Tuning an antibody against a bacterial aldehyde-activating protein

The target, an aldehyde-activating protein from Pseudomonadota: MITGSCLCGEVSYEMEESKAGSAFHCHCSDCKKVTGSGKATVVEISENDIEIFGKCKTFEKLGSDGSHVRRAFCPICGSQMFTFVRENVGALFVKVGTMDCSSWIRPVATCWASSASPWSPPDENIKTYQGNPPPG

The starting antibody Fv: VH: QITLKESGPTLVKPTQTLTLTCTVSGFKLRLFSVHWIRQPPGKALEWLGVILSRGQTSYNAAFMSRLTITKDNSKNQVVLTMNNMDPVDTATYYCARDEHVDYYLFYWGQGTLVTVSS VL: DIQMTQSPSSLSASVGDRVTITCKASQDIDTELAWYQQKPGKAPKLLIYDATYRETGVPDRFSGSGYGTDFTFTISSLQPEDIATYFCQQGESEELTFGQGTKLEIK

The predicted pose of the binder on its target:
């Protein structure tokens, strides 16, 4: 059982490690702005494999591919929790930094290395794409 | 695809108890909240209550004394029970699902009209 | 609870007209507001969420704006298929409340 929460605890979730999809780092400008950091790290999961508690506020912006990216955050403490892509129905991305124990996370790729800040370079041990990875 | 469907009696006598069933598909009921809303003919939508993923409920204060919402996750069913029906309770009853983390009703059932009369 | 006051209660307009409907919350709800369209004999359909975002498949002529207590729904160029009743709904609390509705007719 994997658990996580926002900083104040008002938003939380539970999931099984075995149900997690791929994890990624993203250095795109949107991810930097929403985290206040050099990147976001996320793990994909089906909406049918995660239990979410509490209410979020959301902010929606078009991604570089024209998709509608909804970012959910705690309305009390501001922690970025989830990303939903409306065109990708039935899945979501969990911000790994919100997990209570995340040592099992193994990012398979880094995206948008072209936007990486010099003070937060891409991990050289992980496959790196300059933008989004190719489909598939 | 995500669907919700209301079923139950279309005619109920005053003082009787109404029981409506919302049957859902396309999602795991144990992971989502389901709301009940009603609409008297020609009038506004009235929220009745919600059952959360873990079975906790919240009810509209105007109805809470006679309203119970329960669910059976294994049957994909959410059940509305409303005691002591009155002709003013004549309405179309809807079940609806929000979208994980917010309270917007993205998915609605078709609704079922319940008439309360002698 | 949070009361939603919607105006006008009914509206008649011509095809191509700009239509504006307003909704006022009894307390600050930030941007936590949805707009629904309900055609006769049908369930409500979500058009706008979080005050300004269109749901998938909703035409560009529908838009929403507002923040705090005062919210506006606009149809930029009315089409015959837009005959419906429109409702606002606050999503600030899990105890949902709806506006009284606006019946829109084509004259």
């Amino acid at each position: 059982m994997i658990t996580g929460s926002c900083l104040c605890g008002e938003v939380s979730y539970e999931m099984e490690e075995s149900k997690a999809g791929s994890a990624f780092h993203c250095h795109c400008s949107d991810c930097k702005k929403v985290t206040g950091s050099g990147k976001a790290t996320v793990v994909e999961i089906s909406e049918n494999d995660i239990e979410i508690f509490g209410k979020c506020k959301t902010f929606e912006k078009l991604g570089s591919d024209g998709s509608h990216v909804r970012r959910a955050f705690c309305p009390i403490c501001g922690s970025q929790m989830f990303t939903f892509v409306r065109e990708n129905v039935g899945a979501l991305f969990v911000k790994v930094g919100t997990m209570d124990c995340s040592s099992w996370i193994r990012p398979v790729a880094t995206c948008w290395a072209s936007s990486a800040s010099p003070w937060s370079p891409p991990d050289e041990n992980i496959k790196t794409y300059q933008g989004n990875p190719p489909p598939g | 695809q995500i669907t919700l469907k209301e079923s139950g009696p279309t005619l109920v006598k005053p003082t009787q108890t109404l029981t409506l069933t919302c049957t859902v598909s396309g999602f795991k009921l144990r992971l989502f909240s389901v709301h009940w809303i009603r609409q008297p003919p020609g009038k506004a939508l009235e929220w009745l209550g919600v059952i959360l993923s873990r079975g906790q409920t919240s009810y509209n204060a105007a109805f809470m004394s006679r309203l119970t919402i329960t669910k059976d996750n294994s049957k994909n069913q959410v059940v509305l029970t409303m005691n002591n029906m009155d002709p003013v309770d004549t309405a179309t009853y809807y079940c609806a699902r929000d979208e994980h983390v917010d309270y917007y009703l993205f998915y609605w059932g078709q609704g079922t009209l319940v008439t309360v009369s002698s | 609870d949070i009361q939603m006051t919607q105006s006008p209660s009914s509206l008649s307009a011509s095809v191509g007209d700009r239509v504006t409907i307003t909704c006022k919350a009894s307390q600050d709800i930030d941007t936590e507001l949805a707009w629904y369209q309900q055609k006769p004999g049908k369930a409500p359909k979500l058009l706008i969420y979080d005050a300004t975002y269109r749901e998938t498949g909703v035409p560009d002529r529908f838009s929403g704006s507002g923040y705090g207590t005062d919210f506006t729904f606009t149809i930029s160029s009315l089409q015959p298929e837009d005959i419906a009743t429109y409702f606002c709904q606050q999503g600030e609390s899990e105890e949902l409340t709806f506006g009284q509705g606006t019946k829109l007719e084509i004259k």

Binder residues are marked HC (heavy chain) or LC (light chain), and unmarked residues are the target's. Numbering is sequential along each chain.

The site spans strands and loops. It combines a hydrophobic patch (Ile52, Cys56, Phe82, Phe84) with acids (Glu14, Glu47, Asp49, Glu51, Glu60) and bases (Lys55, Lys57, Arg70, Arg86). All structures and binding effects here are computed, not measured. Each step modifies the incumbent, the best design so far.

HC Lys28 contacts Asn48 and forms a salt bridge with Asp49, while HC Arg54 pairs with Glu14 and Glu51 and rests on Phe53. Is HC K28Q + HC R54L predicted to bind worse?

Yes, far worse. The Asn48 and Phe53 contacts survive, but the salt bridges vanish, as does one between LC Glu92 and Lys55. These target acids probably need positive partners, though neither swap is tested alone.

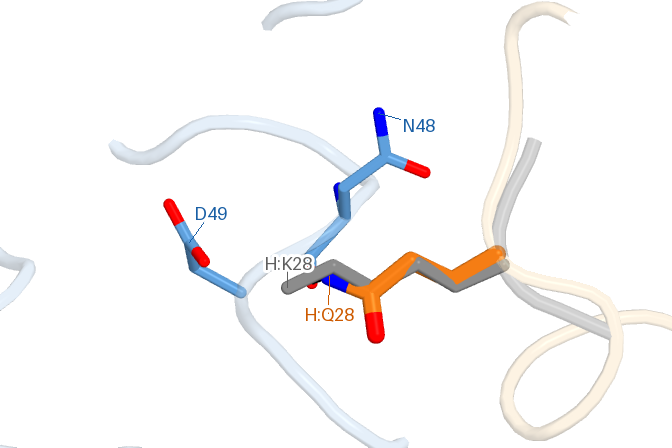
HC K28Q by target Asn48 and Asp49, with the old side chain gray, the new one orange and target residues blue. The close-ups each come from a single predicted structure, whose polar contacts are dashed; the discussion ignores those that don't recur across predictions.

HC Phe32 lies against Glu47. How does HC F32H alter the modelled interaction?

It diminishes it. Histidine still meets Glu47, so the contacts leave the loss unexplained. The larger, less polar phenyl ring may fill the space better.

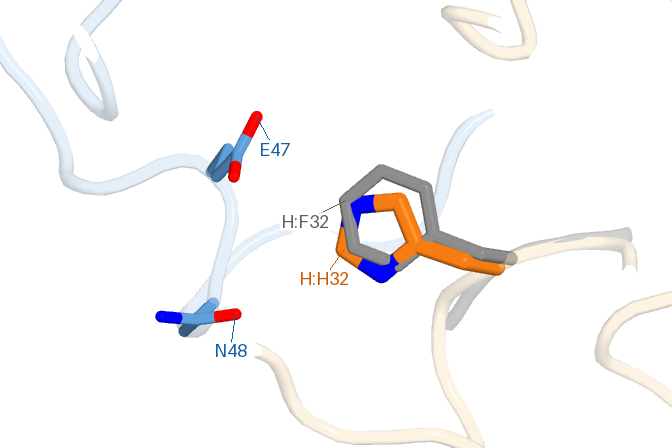
HC F32H by target Glu47 and Asn48.

LC Asp30 pairs with Lys57, and LC Tyr53 leans on Glu60 and hydrogen-bonds to its backbone. True or false: LC D30I + LC Y53W would cost predicted binding?

True, binding is lost. Isoleucine only grazes Lys57, tryptophan meets Glu60 without the hydrogen bond, and HC His100 leaves Glu47. Hydrophobic bulk seems a poor exchange for these polar links.

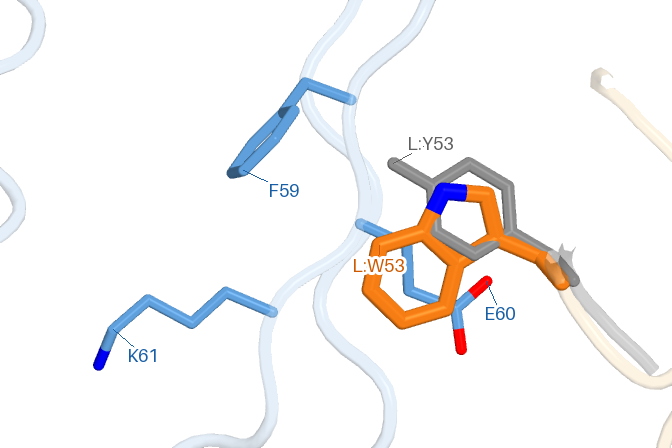
LC Y53W by target Phe59, Glu60 and Lys61.

HC Ser53 brushes Glu51 and Phe53. HC Val101 sits in the hydrophobic patch, bonded backbone to backbone with Cys56. Is HC S53W + HC V101Q a tighter or looser predicted binder than the incumbent?

Much looser. The model cannot place the complex reliably, so there are no new contacts to interpret. A polar amide in the patch and crowding by tryptophan are both plausible causes.

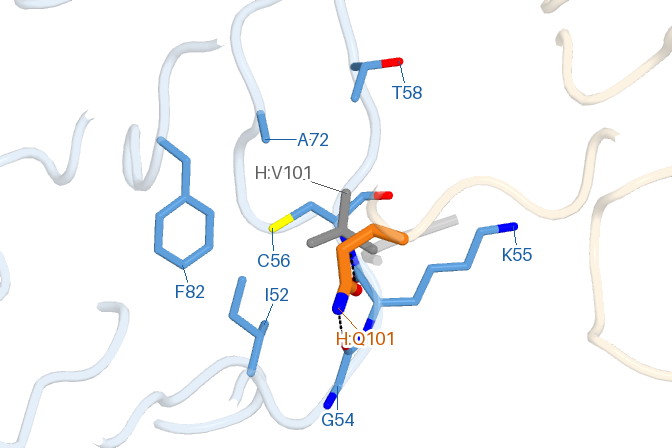
HC V101Q among target Ile52, Cys56 and Phe82.

HC Tyr103 rests on Lys55, while LC Arg54 has no consistent target partner. Is HC Y103V + LC R54K expected to bind worse?

Yes, worse. Valine still touches Lys55 and the new lysine skims Glu60, but LC Glu32 and LC Glu92 both lose their bridges to Lys55. The tyrosine ring may help hold Lys55 toward those acids.

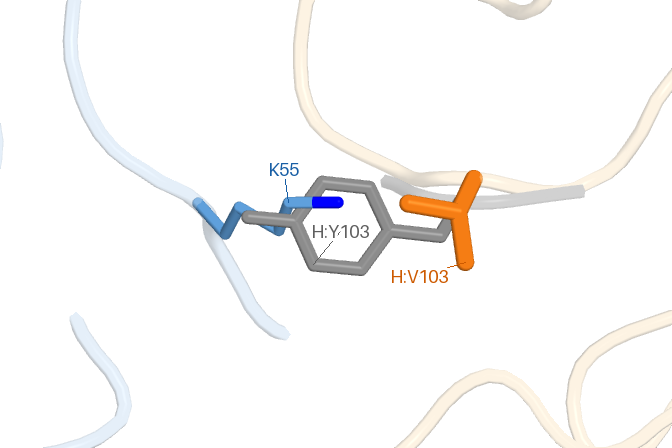
HC Y103V by target Lys55.

LC Thr31 makes no lasting contact, and LC Glu92 holds Lys55 by a salt bridge and a backbone hydrogen bond. What does LC T31N + LC E92Y do to the computed interaction?

It enhances it, and both swaps enter the incumbent. LC Asn31 hydrogen-bonds to Lys57, while LC Tyr92 keeps only the backbone bond. LC Asp50 gains links to Thr58 and Arg70, and HC His100 leaves Glu47. The added polar contacts probably outweigh the losses.

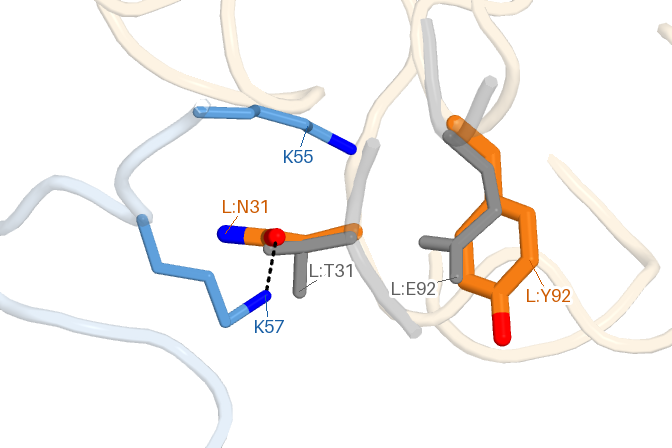
LC T31N + LC E92Y by target Lys55 and Lys57.

HC Tyr103 still lies along Lys55. True or false: HC Y103W would weaken predicted binding?

False; binding is about the same, and the incumbent stays. Tryptophan also covers Lys55, and LC Glu32 gains a bridge to Lys57. Either ring apparently suits the lysine's hydrocarbon stem.

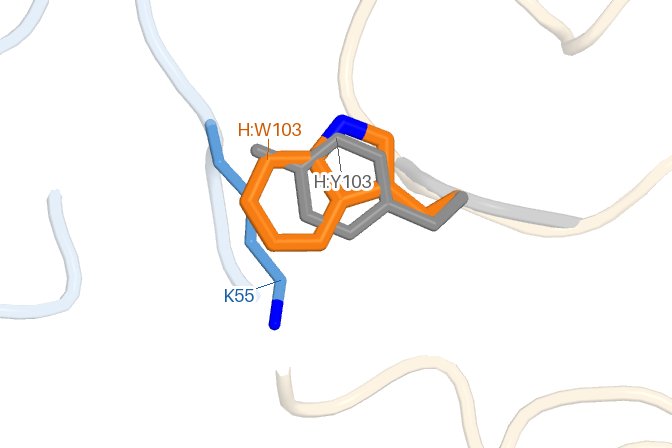
HC Y103W by target Lys55.

HC Y103I replaces the same tyrosine on Lys55. Is modelled binding tighter or looser?

Looser. Isoleucine fails to stay in touch with the target, although LC Glu32 again picks up Lys57. Together with the valine result, this suggests that short, beta-branched side chains fit poorly here.

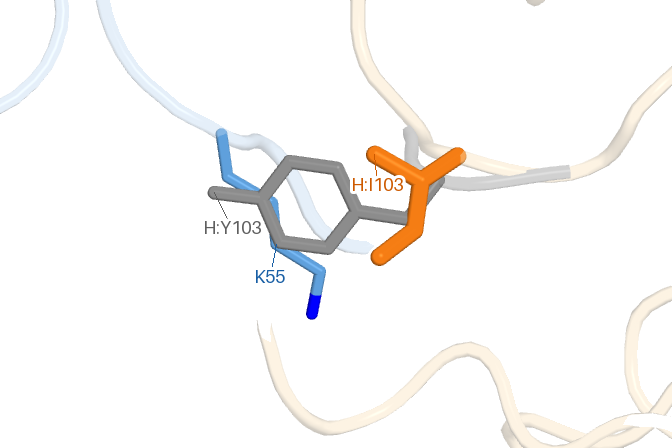
HC Y103I by target Lys55.

HC His100 presses against Ile52. Is HC H100L predicted to bind worse?

No, about equally, so histidine stays. Leucine keeps Ile52 and adds Glu47, suggesting that this position supplies packing with no special need for an imidazole ring.

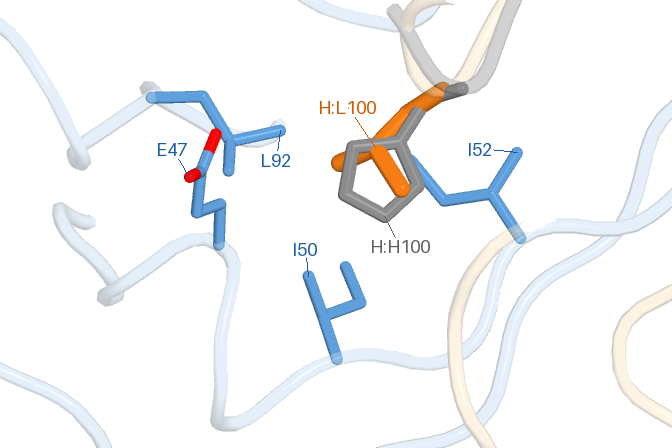
HC H100L by target Glu47, Ile50 and Ile52.

HC Ser53 now hydrogen-bonds to Glu51, and LC Glu32 pairs with Lys55. How does HC S53D + LC E32R alter the predicted interaction?

It diminishes it greatly. Aspartate puts a negative charge beside Glu51, and arginine merely brushes Cys56. HC Arg54 loses Glu14, and LC Gly91 and LC Tyr92 lose their backbone bonds to Lys55, despite gains at HC His100 and HC Phe106. Both swaps introduce a charge matching the former partner's, so repulsion at either could be responsible.

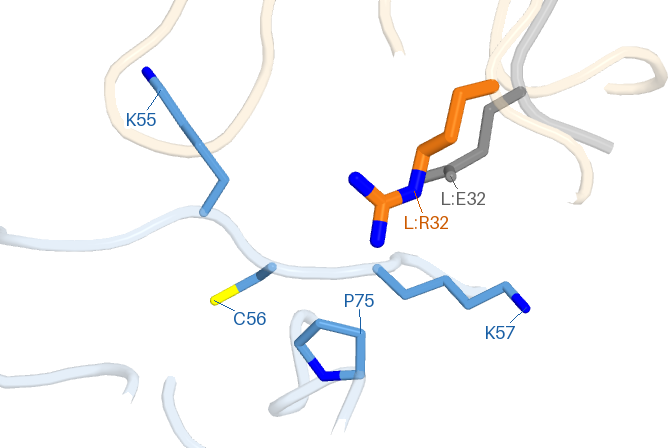
LC E32R by target Lys55, Cys56 and Lys57.

HC Gln56 has no regular target contact, while HC Glu99 pairs with Arg86 but sits near the like-charged Glu47. True or false: HC Q56E + HC E99D would cost computed binding?

False; it gains binding, and both swaps carry forward. HC Asp99 pairs with Arg70 instead and no longer crowds Glu47, while HC Glu56 remains unengaged. The shorter acid plausibly relieves repulsion, though its share is not isolated.

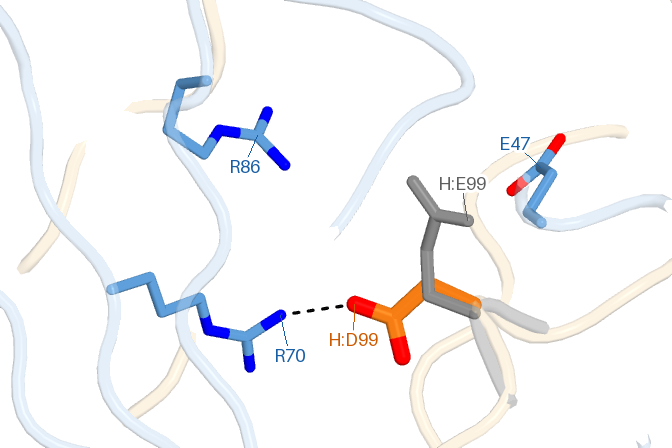
HC E99D by target Glu47, Arg70 and Arg86.

HC Val101 occupies the hydrophobic patch, and LC Glu32 bridges to Lys55. Is HC V101Q + LC E32Q expected to bind more tightly or more loosely?

Far more loosely. HC Gln101 stays in the patch and reaches Ala72, but loses Ile52 and the Cys56 backbone bond. LC Gln32 lets go of Lys55, which pairs with HC Asp98, and HC Ser53 loses Glu51. Burying an amide and removing a charge may each do harm.

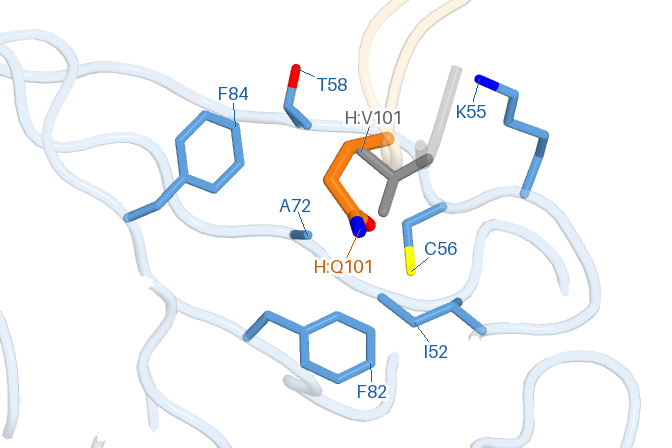
HC V101Q among target Ile52, Cys56, Ala72, Phe82 and Phe84.

HC Gly26 skims Asn48, and LC Tyr92 bonds to Lys55 through its backbone. Is HC G26E + LC Y92L predicted to bind worse?

No, about equally, and neither swap is kept. Both contacts persist, probably because one is peripheral and the other needs no particular side chain.

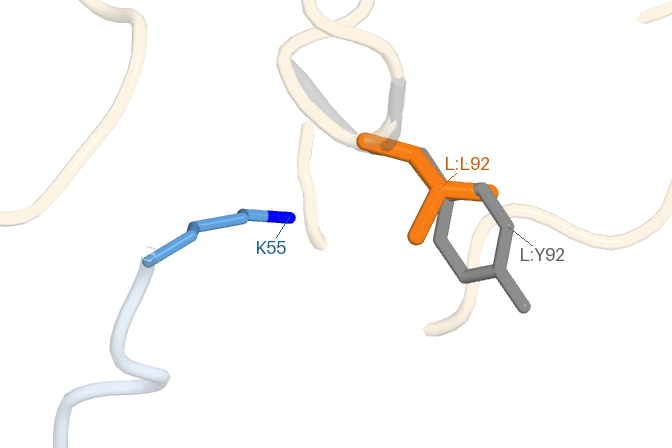
LC Y92L by target Lys55.

HC Asp102 forms a salt bridge with Arg70. How does HC D102T change the modelled interaction?

It enhances it, and threonine joins the incumbent. It only lightly touches Cys56, Thr58 and Arg70, while LC Thr56 gains a hydrogen bond to Arg86. The contacts do not clearly explain the gain. With HC Asp99 already serving Arg70, another acid may cost more to strip of water than it returns.

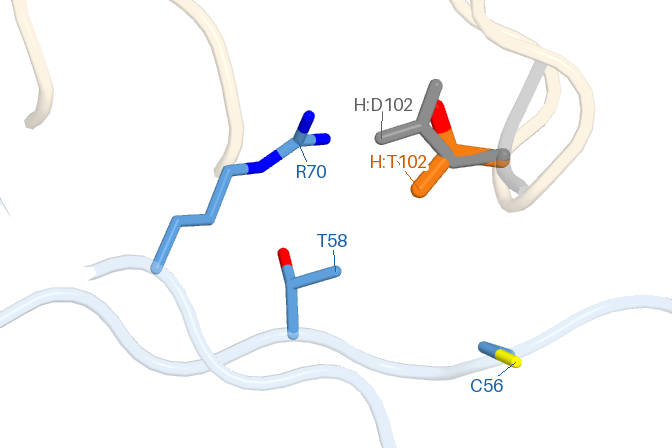
HC D102T by target Cys56, Thr58 and Arg70.

LC Asn31 hydrogen-bonds to Lys57, and LC Glu55 now only grazes Arg86. True or false: LC N31D + LC E55D would cost predicted binding?

False; binding holds about level, and the incumbent stands. LC Asp31 forms a salt bridge with Lys57, and LC Asp55 remains marginal. Lys57 already has LC Asp30, so a second acid may add little.

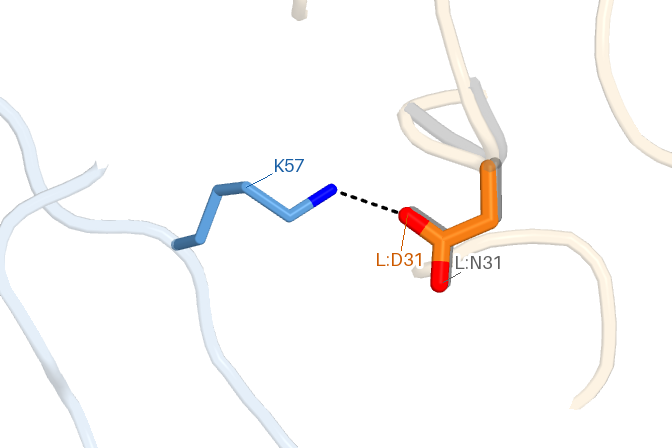
LC N31D by target Lys57.

HC Thr102 brushes Cys56, Thr58 and Arg70, while LC Glu32 pairs with Lys55. Is HC T102H + LC E32L a tighter or looser binder in the model?

Much looser. Histidine adds hydrogen bonds to Lys55 and Thr58 and presses on Arg70, but leucine gives up the bridge and scarcely reaches Lys57. Lys55 also trades LC Tyr92 for HC Asp98 and HC Asp99. Losing LC Glu32 is the likelier cause, since every step that replaces it fares badly, though always alongside another swap.

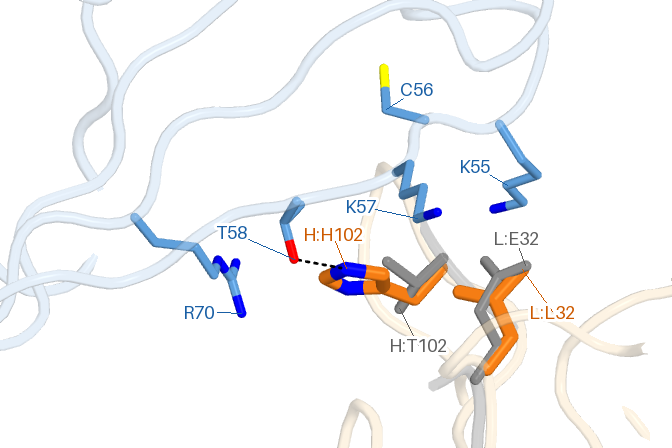
HC T102H + LC E32L by target Lys55, Lys57, Thr58 and Arg70.

HC Tyr103 rests against Lys55. Is HC Y103R expected to bind worse?

No, about equally, and tyrosine stays. Arginine lies against Lys55 despite their like charges. As with tryptophan, reach and a flat end group seem to be what counts.

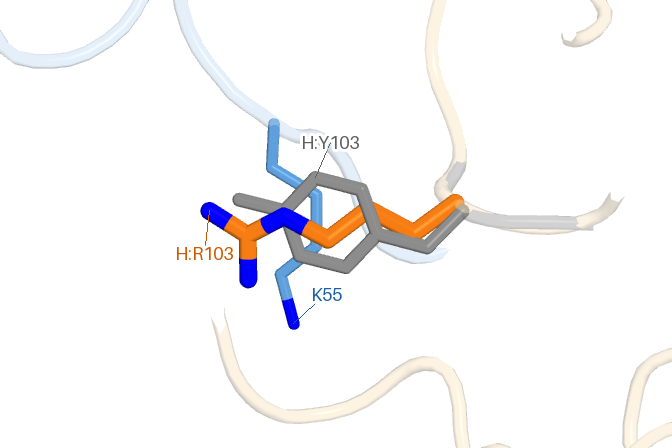
HC Y103R by target Lys55.

The best design carries HC Q56E + HC E99D + HC D102T + LC T31N + LC E92Y and is predicted to bind far better than the start: VH: QITLKESGPTLVKPTQTLTLTCTVSGFKLRLFSVHWIRQPPGKALEWLGVILSRGETSYNAAFMSRLTITKDNSKNQVVLTMNNMDPVDTATYYCARDDHVTYYLFYWGQGTLVTVSS VL: DIQMTQSPSSLSASVGDRVTITCKASQDIDNELAWYQQKPGKAPKLLIYDATYRETGVPDRFSGSGYGTDFTFTISSLQPEDIATYFCQQGYSEELTFGQGTKLEIK

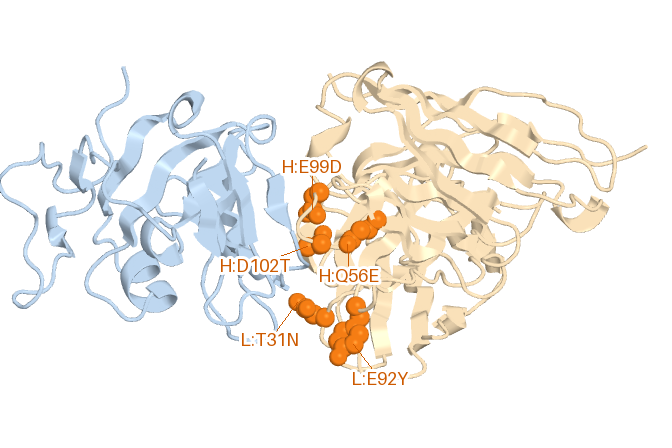
The final complex, with the target pale blue, the binder pale orange and the changed side chains as orange spheres.

The predictions favor a compact hydrophobic anchor, HC Val101, in the patch around Ile52 and Phe82, surrounded by matched charges. HC Lys28 and HC Arg54 face the target's acids, LC Asp30 and LC Glu32 face its lysines, and the short HC Asp99 pairs with Arg70. Hydrogen bonds from HC Ser53, LC Asn31 and LC Tyr53 complete the rim. Most of these assignments rest on paired swaps.

Single swaps favor phenylalanine over histidine at HC 32, threonine over aspartate at HC 102, and a long or aromatic side chain at HC 103. HC 26, HC 100 and LC 92 appear tolerant. The predictions argue against a polar anchor, beta-branching at HC 103, an acid beside Glu51 and removing the charge of LC Glu32.